Substitutions in a nanobody against the Corynebacterium tail terminator

An arginine on a helix, with a long hydrocarbon stem and a positively charged tip, marks this site on the tail terminator protein of Corynebacterium. Acidic and hydrophobic residues share its helix, and a second helix and nearby loops complete the surface.

Target sequence: MVTALELVIEVLAEATGLPVSSKVQRGASGVFLRVEQAAPTAFSPSHDKTMIIVQVYGPHTQLEDILEIIGRCRDFLRFELAGQVPAIVGWDEVSGPVEFPDPDIQDTYARWQFVGYVFTTLA

Starting nanobody (VHH): QVQLQESGGGLVQPGGSLRLSCAASGFTFRKYNMSWVRQAPGEGREWVSSISAFIGFPWYADSVKGRFTIARDNVKNTLYLLMDSLKSDDTAVYYCAKIKEVEDIGTADYWGQGTQVTVSS

This is the structural model for those sequences.
């Protein structure tokens, strides 16, 4: 079984060409994405609904890249996602990009994030 | 069948410019990250530049940043590399590649035949 989180990780890795995972990538020298499930999946008769946080990490010296990448990731999920993954029905934004520092590595890395729901076909 | 065909190479003087093209077929071009990689005589392959699929974001090796520009045309299924301020160290065969991770040439799964760029005074 492939989870909603795994589907979002894969589609963003394909769309960006960047490292994408559910964990902070220790020793990274550049921009990477972390994707988290923010709440338990909500079941319905027609779709599953999963709250997903998409985070873009990068060195502070690459802030312009981070901001452009997160904006493009947001636009991709909002406008281009349909039809890319059979199991994904859609995406609905909860909040747009905001800076949200990671206290464990904020001296070295910036982190920006946005939040949405991914809707998936029943498992 | 995946096919990548580079063109636009040639002989140019230092400080000159060239535009490389890579015609892609046999796959849905807009869905994949694309890269330029070069190989100088007697050396290993060196990553030059990549451009992501849907988000279209460019990355450059430090050695070419500010001088080279990568672009893609998803209507014509063509990847471009605009090379300005060329130096003798840029002399190499330039390859187009279909790549999974934009900065990791080890993730390339298809390569073109290459086009020769020679920068000579």

Every structure and every effect on binding described here is a prediction model's estimate, presumably a sensible one, and none has been measured. Residues are numbered sequentially along each chain, not by an antibody scheme.

The starting binder engages the target mostly through CDR2, the second of its three binding loops. Its Ile55 and Gly56 make backbone hydrogen bonds to that arginine, target Arg72, while its Ser52, Phe54, Phe57 and Trp59 rest on the surrounding surface. In CDR3, binder Val102 pairs its backbone with that of target Gly17. Each mutant is made from, and compared with, the best design so far, called the template.

1. Q: What does F57H do, replacing a CDR2 phenylalanine with histidine?

A: It is predicted to diminish binding. Binder Phe57 lies against target Asp65, Glu68 and Ile69, whereas the histidine mutant cannot be placed reliably on the target. A smaller, more polar ring probably covers Ile69 and the stems of the acidic side chains less well. The template keeps Phe57.

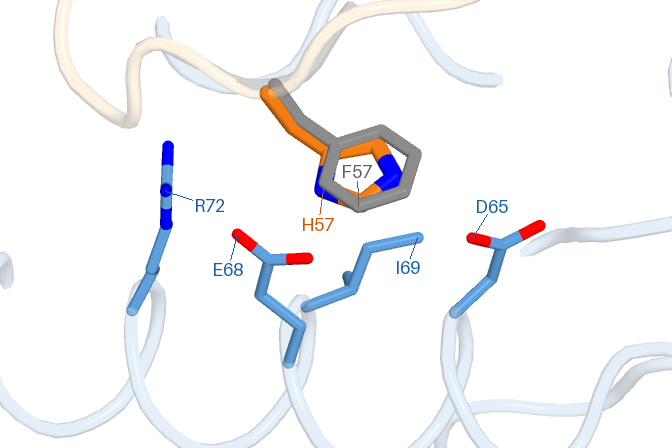
F57H beside target Asp65, Glu68, Ile69 and Arg72, with the old side chain in gray, the new one in orange and target residues in blue. Dashes in these pictures mark polar contacts in a single prediction; the text follows the consensus of the predictions, so the two can differ.

2. Q: How does E103M fare, exchanging a CDR3 glutamate for methionine?

A: This mutant is predicted to bind better. Neither side chain holds a consistent contact with the target at this stage, although binder Ile55 gains one with target Ala15. Shedding a negative charge near an acidic target may help, but the contacts offer no direct explanation. E103M enters the template.

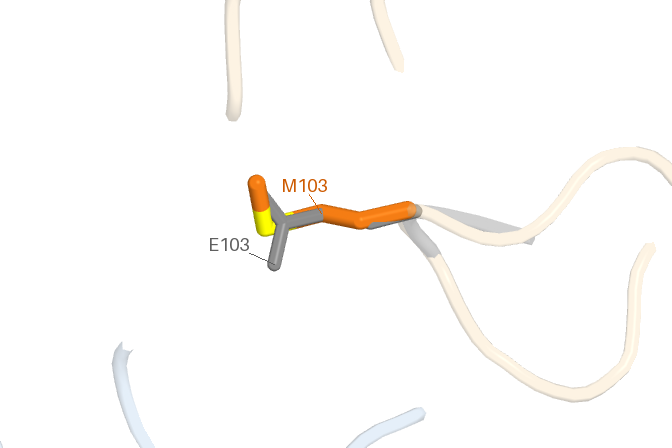
E103M, with no target residue near enough to be drawn.

3. Q: What follows from E101Q, which turns a CDR3 acid into its neutral amide?

A: Predicted affinity is about the same. Glutamate and glutamine both just graze target Gly17 and Pro19, so no firm interaction is made or broken. The substitution is not carried forward.

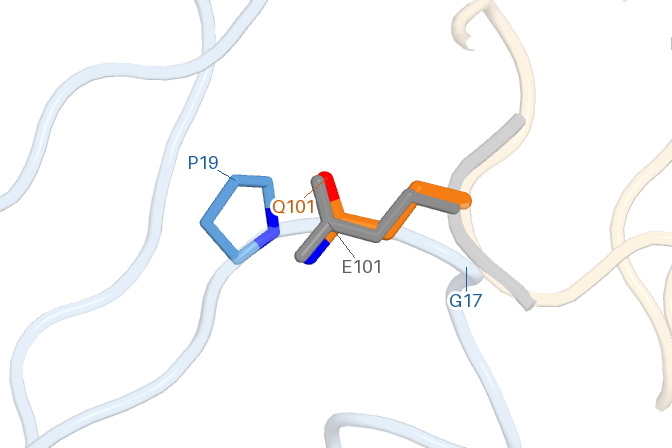
E101Q beside target Gly17 and Pro19.

4. Q: What is the effect of I99V, trimming a CDR3 side chain by one carbon?

A: Predicted binding is essentially unchanged. Neither isoleucine nor valine stays in touch with the target, and both are branched and hydrophobic. The template retains Ile99.

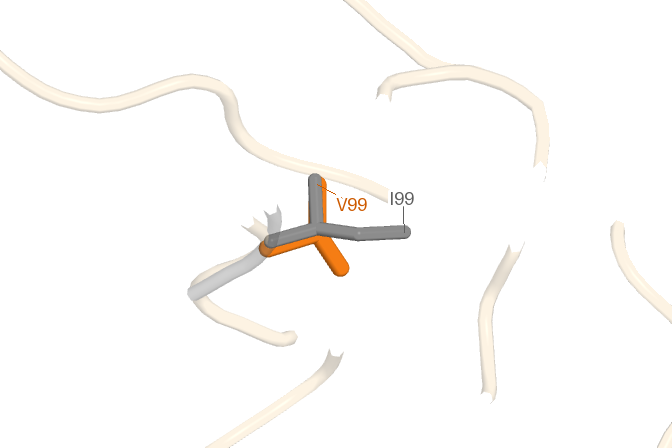
I99V, with no target residue within drawing range.

5. Q: How does F29I + F54Y + F57Y fare, placing isoleucine in CDR1 and adding hydroxyls to two CDR2 rings?

A: The combination is predicted to boost binding. Binder Tyr54 still rests on target Ala15, Phe76 and Gln84, and gains a hydrogen bond to Gln84 while losing the backbone bond to Ala15. Binder Tyr57 covers target Asp65, Glu68, Ile69 and Arg72, as the template's phenylalanine does, and adds a hydrogen bond to Asp65. Binder position 29 has no lasting contact in either form. Elsewhere, binder Ala53 meets target Ala15 and binder Trp59 meets target Asp65, while binder Ile55 leaves target Cys73. The tyrosines plausibly help by reaching polar partners without giving up ring packing, but no single substitution can be credited. All three join the template.

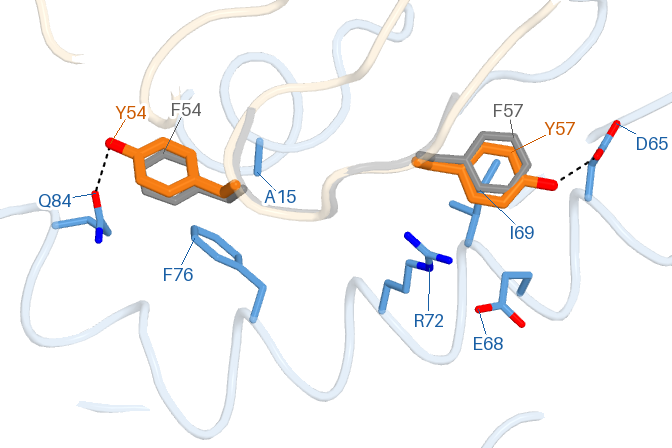
F54Y + F57Y among target Ala15, Asp65, Glu68, Ile69, Arg72, Phe76 and Gln84.

6. Q: What happens with R30N + I55V + G56V, which puts asparagine in CDR1 and adjacent valines in CDR2?

A: Predicted affinity is far lower. In the template, binder Arg30 forms a salt bridge with target Glu80. Binder Ile55 nestles against target Ala15, Thr16, Arg72 and Phe76, and its backbone and that of Gly56 hydrogen-bond to Arg72. The mutant has no dependable bound arrangement. Asparagine lacks the charge for the bridge, Val55 fills less space, and Val56 may strain a backbone shape that glycine allows. Any of these could be responsible, and none is kept.

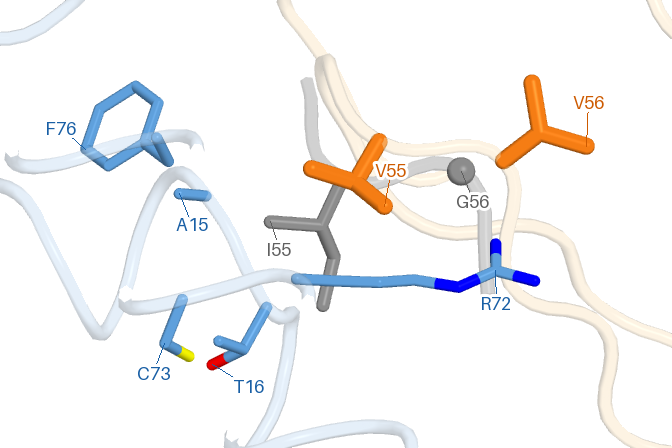
I55V + G56V laid onto the template's pose, near target Ala15, Thr16, Arg72, Cys73 and Phe76.

7. Q: What comes of A53G + Y57T + M103E, shrinking two CDR2 residues and returning glutamate to CDR3?

A: The mutant is predicted to bind much worse, and its position on the target is uncertain. Glycine removes the methyl group that binder Ala53 sets against target Ala15. Threonine probably cannot span the helix from target Asp65 to Arg72 as binder Tyr57 does. Glutamate replaces binder Met103, which in this template lies against target Ala28 and Ser29. These effects cannot be separated, and the template stands.

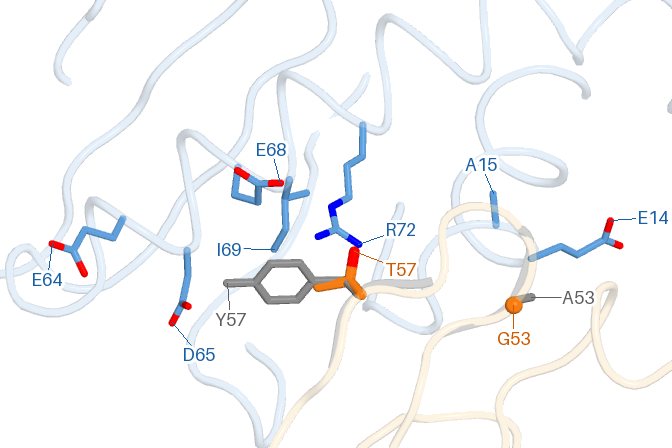
A53G + Y57T laid onto the template's pose, near target Glu14, Ala15, Asp65, Glu68, Ile69 and Arg72.

8. Q: What does Y32A do, reducing a CDR1 tyrosine to alanine?

A: It is predicted to boost binding. Neither residue keeps a contact with the target, so the contacts leave this result unexplained. Removing the ring might let neighboring loops settle differently. Ala32 is carried forward.

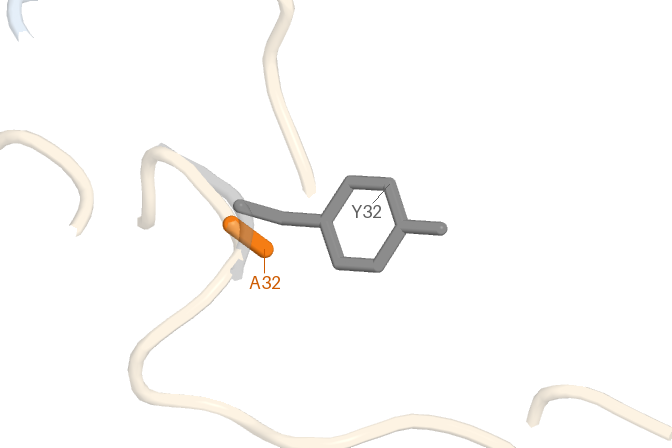
Y32A, with no target residue close enough to appear.

9. Q: How does Y57N fare, exchanging a CDR2 ring for a short amide?

A: Predicted affinity is much lower. Binder Tyr57 hydrogen-bonds to target Asp65 and also lies across Glu68, Ile69 and Arg72, while the asparagine mutant finds no convincing fit. Asparagine can form hydrogen bonds too, but it lacks the reach and the broad face. Together with the histidine result, this suggests that the helix favors a large, mostly nonpolar ring. Tyr57 stays.

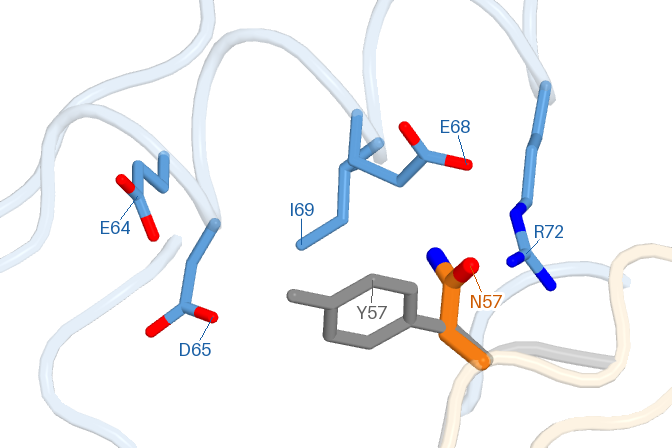
Y57N laid onto the template's pose, beside target Glu64, Asp65, Glu68, Ile69 and Arg72.

10. Q: What is the effect of I55Y, making a branched CDR2 side chain aromatic?

A: It is predicted to diminish binding greatly. Binder Ile55 fits among target Ala15, Thr16 and Arg72, with its backbone bonded to Arg72. With tyrosine, no trustworthy complex emerges. The space between the target's helices is probably too tight for the ring, and the template keeps Ile55.

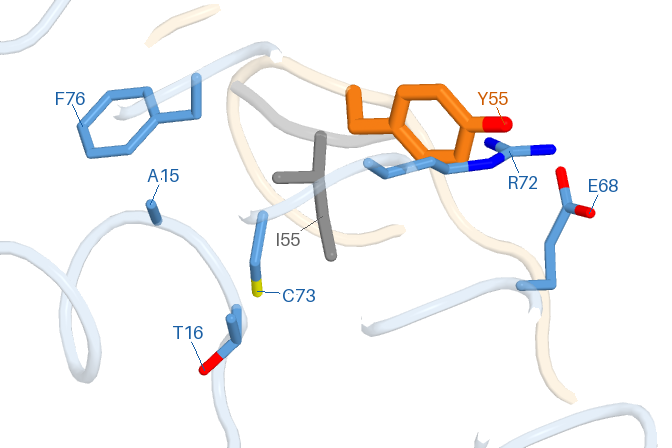
I55Y laid onto the template's pose, among target Ala15, Thr16, Glu68, Arg72, Cys73 and Phe76.

11. Q: What happens with A53W, which puts tryptophan in place of a CDR2 alanine?

A: This mutant is predicted to bind far worse. Binder Ala53 sits directly against target Ala15, and the tryptophan version cannot be positioned with any certainty. The bulky indole likely prevents the loop from approaching so closely. Ala53 is retained.

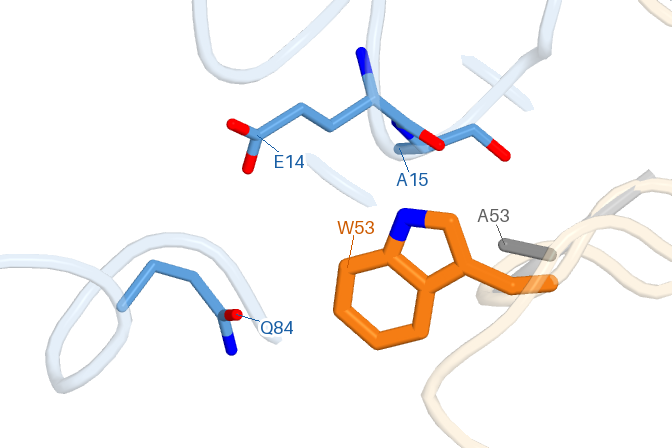
A53W near target Glu14, Ala15 and Gln84.

12. Q: What follows from Y54I, trading a CDR2 tyrosine for isoleucine?

A: Predicted affinity is lower. Binder Ile54 still touches target Ala15 and Phe76 and regains the backbone hydrogen bond to Ala15, but it loses both the packing and the hydrogen bond with target Gln84. Binder Trp59 also loses a contact with target Ser29. Hydrophobic bulk seems enough to keep the loop seated, while tyrosine's reach to Gln84 appears to add something more. Tyr54 remains in the template.

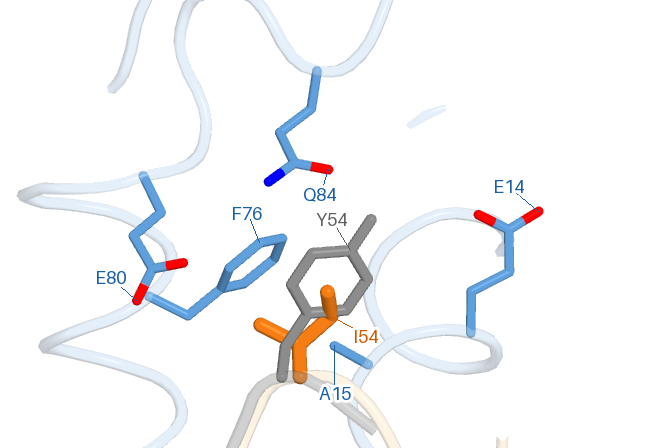
Y54I beside target Glu14, Ala15, Phe76, Glu80 and Gln84.

13. Q: How does A53Y fare, giving CDR2 another tyrosine?

A: It is predicted to diminish binding sharply. In place of the close contact between binder Ala53 and target Ala15, there is no reliable bound structure. Tyrosine and tryptophan behave alike here, which suggests too little room for a large ring. The template is unchanged.

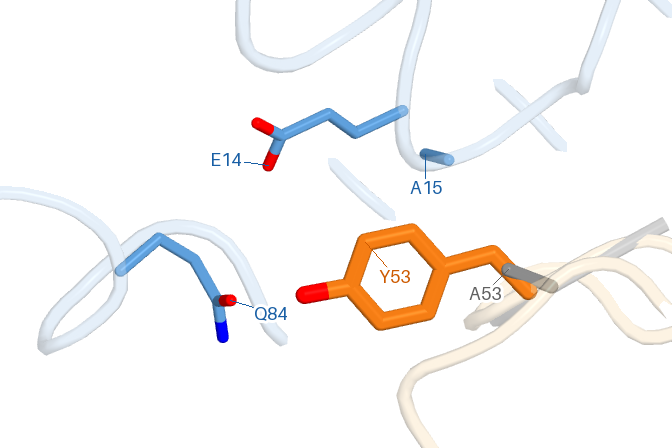
A53Y near target Glu14, Ala15 and Gln84.

14. Q: What does E101Q in CDR3 do on the present template?

A: This time the mutant is predicted to bind better. Both side chains still only brush target Gly17 and Pro19, so the contacts do not account for the gain. Since mutant 3, the template has acquired F29I + Y32A + F54Y + F57Y, and losing a negative charge may count for more in that setting. Gln101 enters the template.

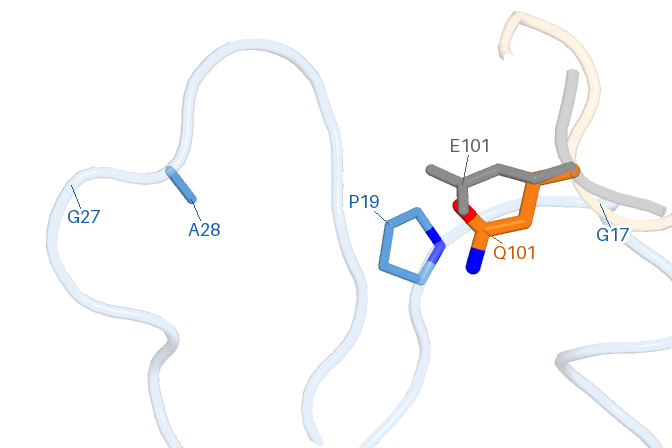
E101Q beside target Gly17, Pro19, Gly27 and Ala28.

15. Q: What comes of I55D, which introduces a negative charge into CDR2?

A: Predicted affinity is far lower. Binder Asp55 stays against target Arg72 and forms a salt bridge with it, but lacks isoleucine's contact with target Thr16 and its backbone hydrogen bonds to Ala15 and Arg72. The bonds from binder Gly56 to target Arg72 and from binder Asn33 to target Gly17 also disappear. Binder Ser52 trades its packing against target Thr16 for hydrogen bonds to that residue's backbone and to Arg72, and binder Gln101 settles on target Pro19. The new interactions apparently cannot repay the loss of hydrophobic fit and backbone bonding. Ile55 stays.

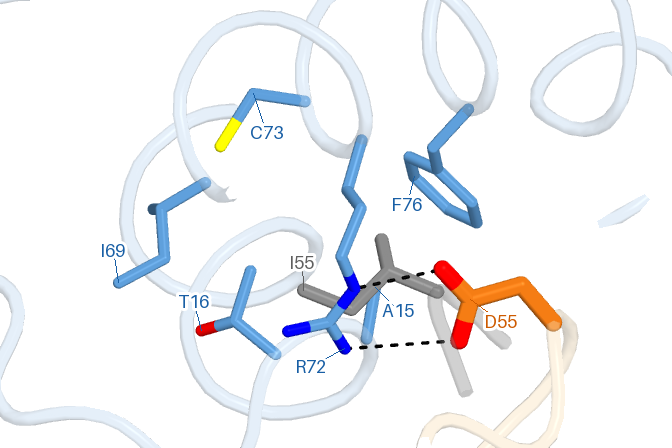
I55D among target Ala15, Thr16, Ile69, Arg72, Cys73 and Phe76.

The best design overall is mutant 14, which carries F29I + Y32A + F54Y + F57Y + E101Q + E103M. It is predicted to bind far better than the starting nanobody, and its interface is modelled with confidence.

Final sequence: QVQLQESGGGLVQPGGSLRLSCAASGFTIRKANMSWVRQAPGEGREWVSSISAYIGYPWYADSVKGRFTIARDNVKNTLYLLMDSLKSDDTAVYYCAKIKQVMDIGTADYWGQGTQVTVSS

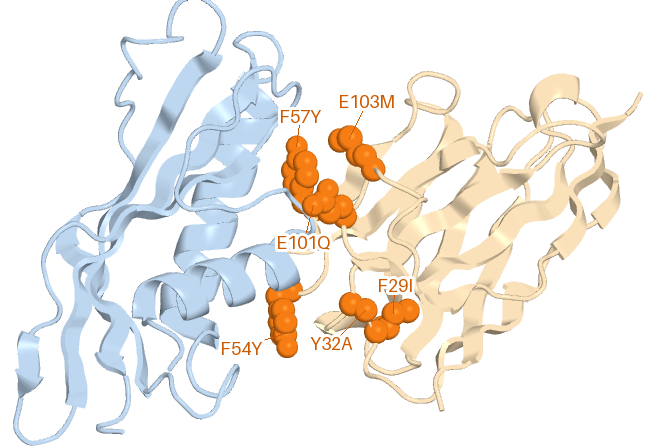
The whole final complex, with the target in pale blue, the binder in pale orange and the side chains that differ from the start as orange spheres.

Against this target, the predictions favor an interface carried by CDR2. At its center are a small alanine at binder position 53, a hydrophobic isoleucine at 55 and a glycine at 56, with the backbone of the last two bonded to target Arg72. On either side, tyrosines at binder positions 54 and 57 combine ring packing with hydrogen bonds to target Gln84 and Asp65, respectively. Binder Trp59 covers target Leu18, Val31, Asp65 and Ile69, binder Arg30 pairs with target Glu80, and binder Asn33 and Val102 hold the backbone of target Gly17. None of those supporting residues, nor Gly56, is tested alone.

At the margins, the predictions favor alanine at binder position 32 and uncharged residues at 101 and 103, for reasons the contacts do not settle. They argue against large rings at 53 or 55, smaller polar residues at 57, isoleucine in place of the ring at 54, and aspartate at 55, even though it can pair with the target's arginine.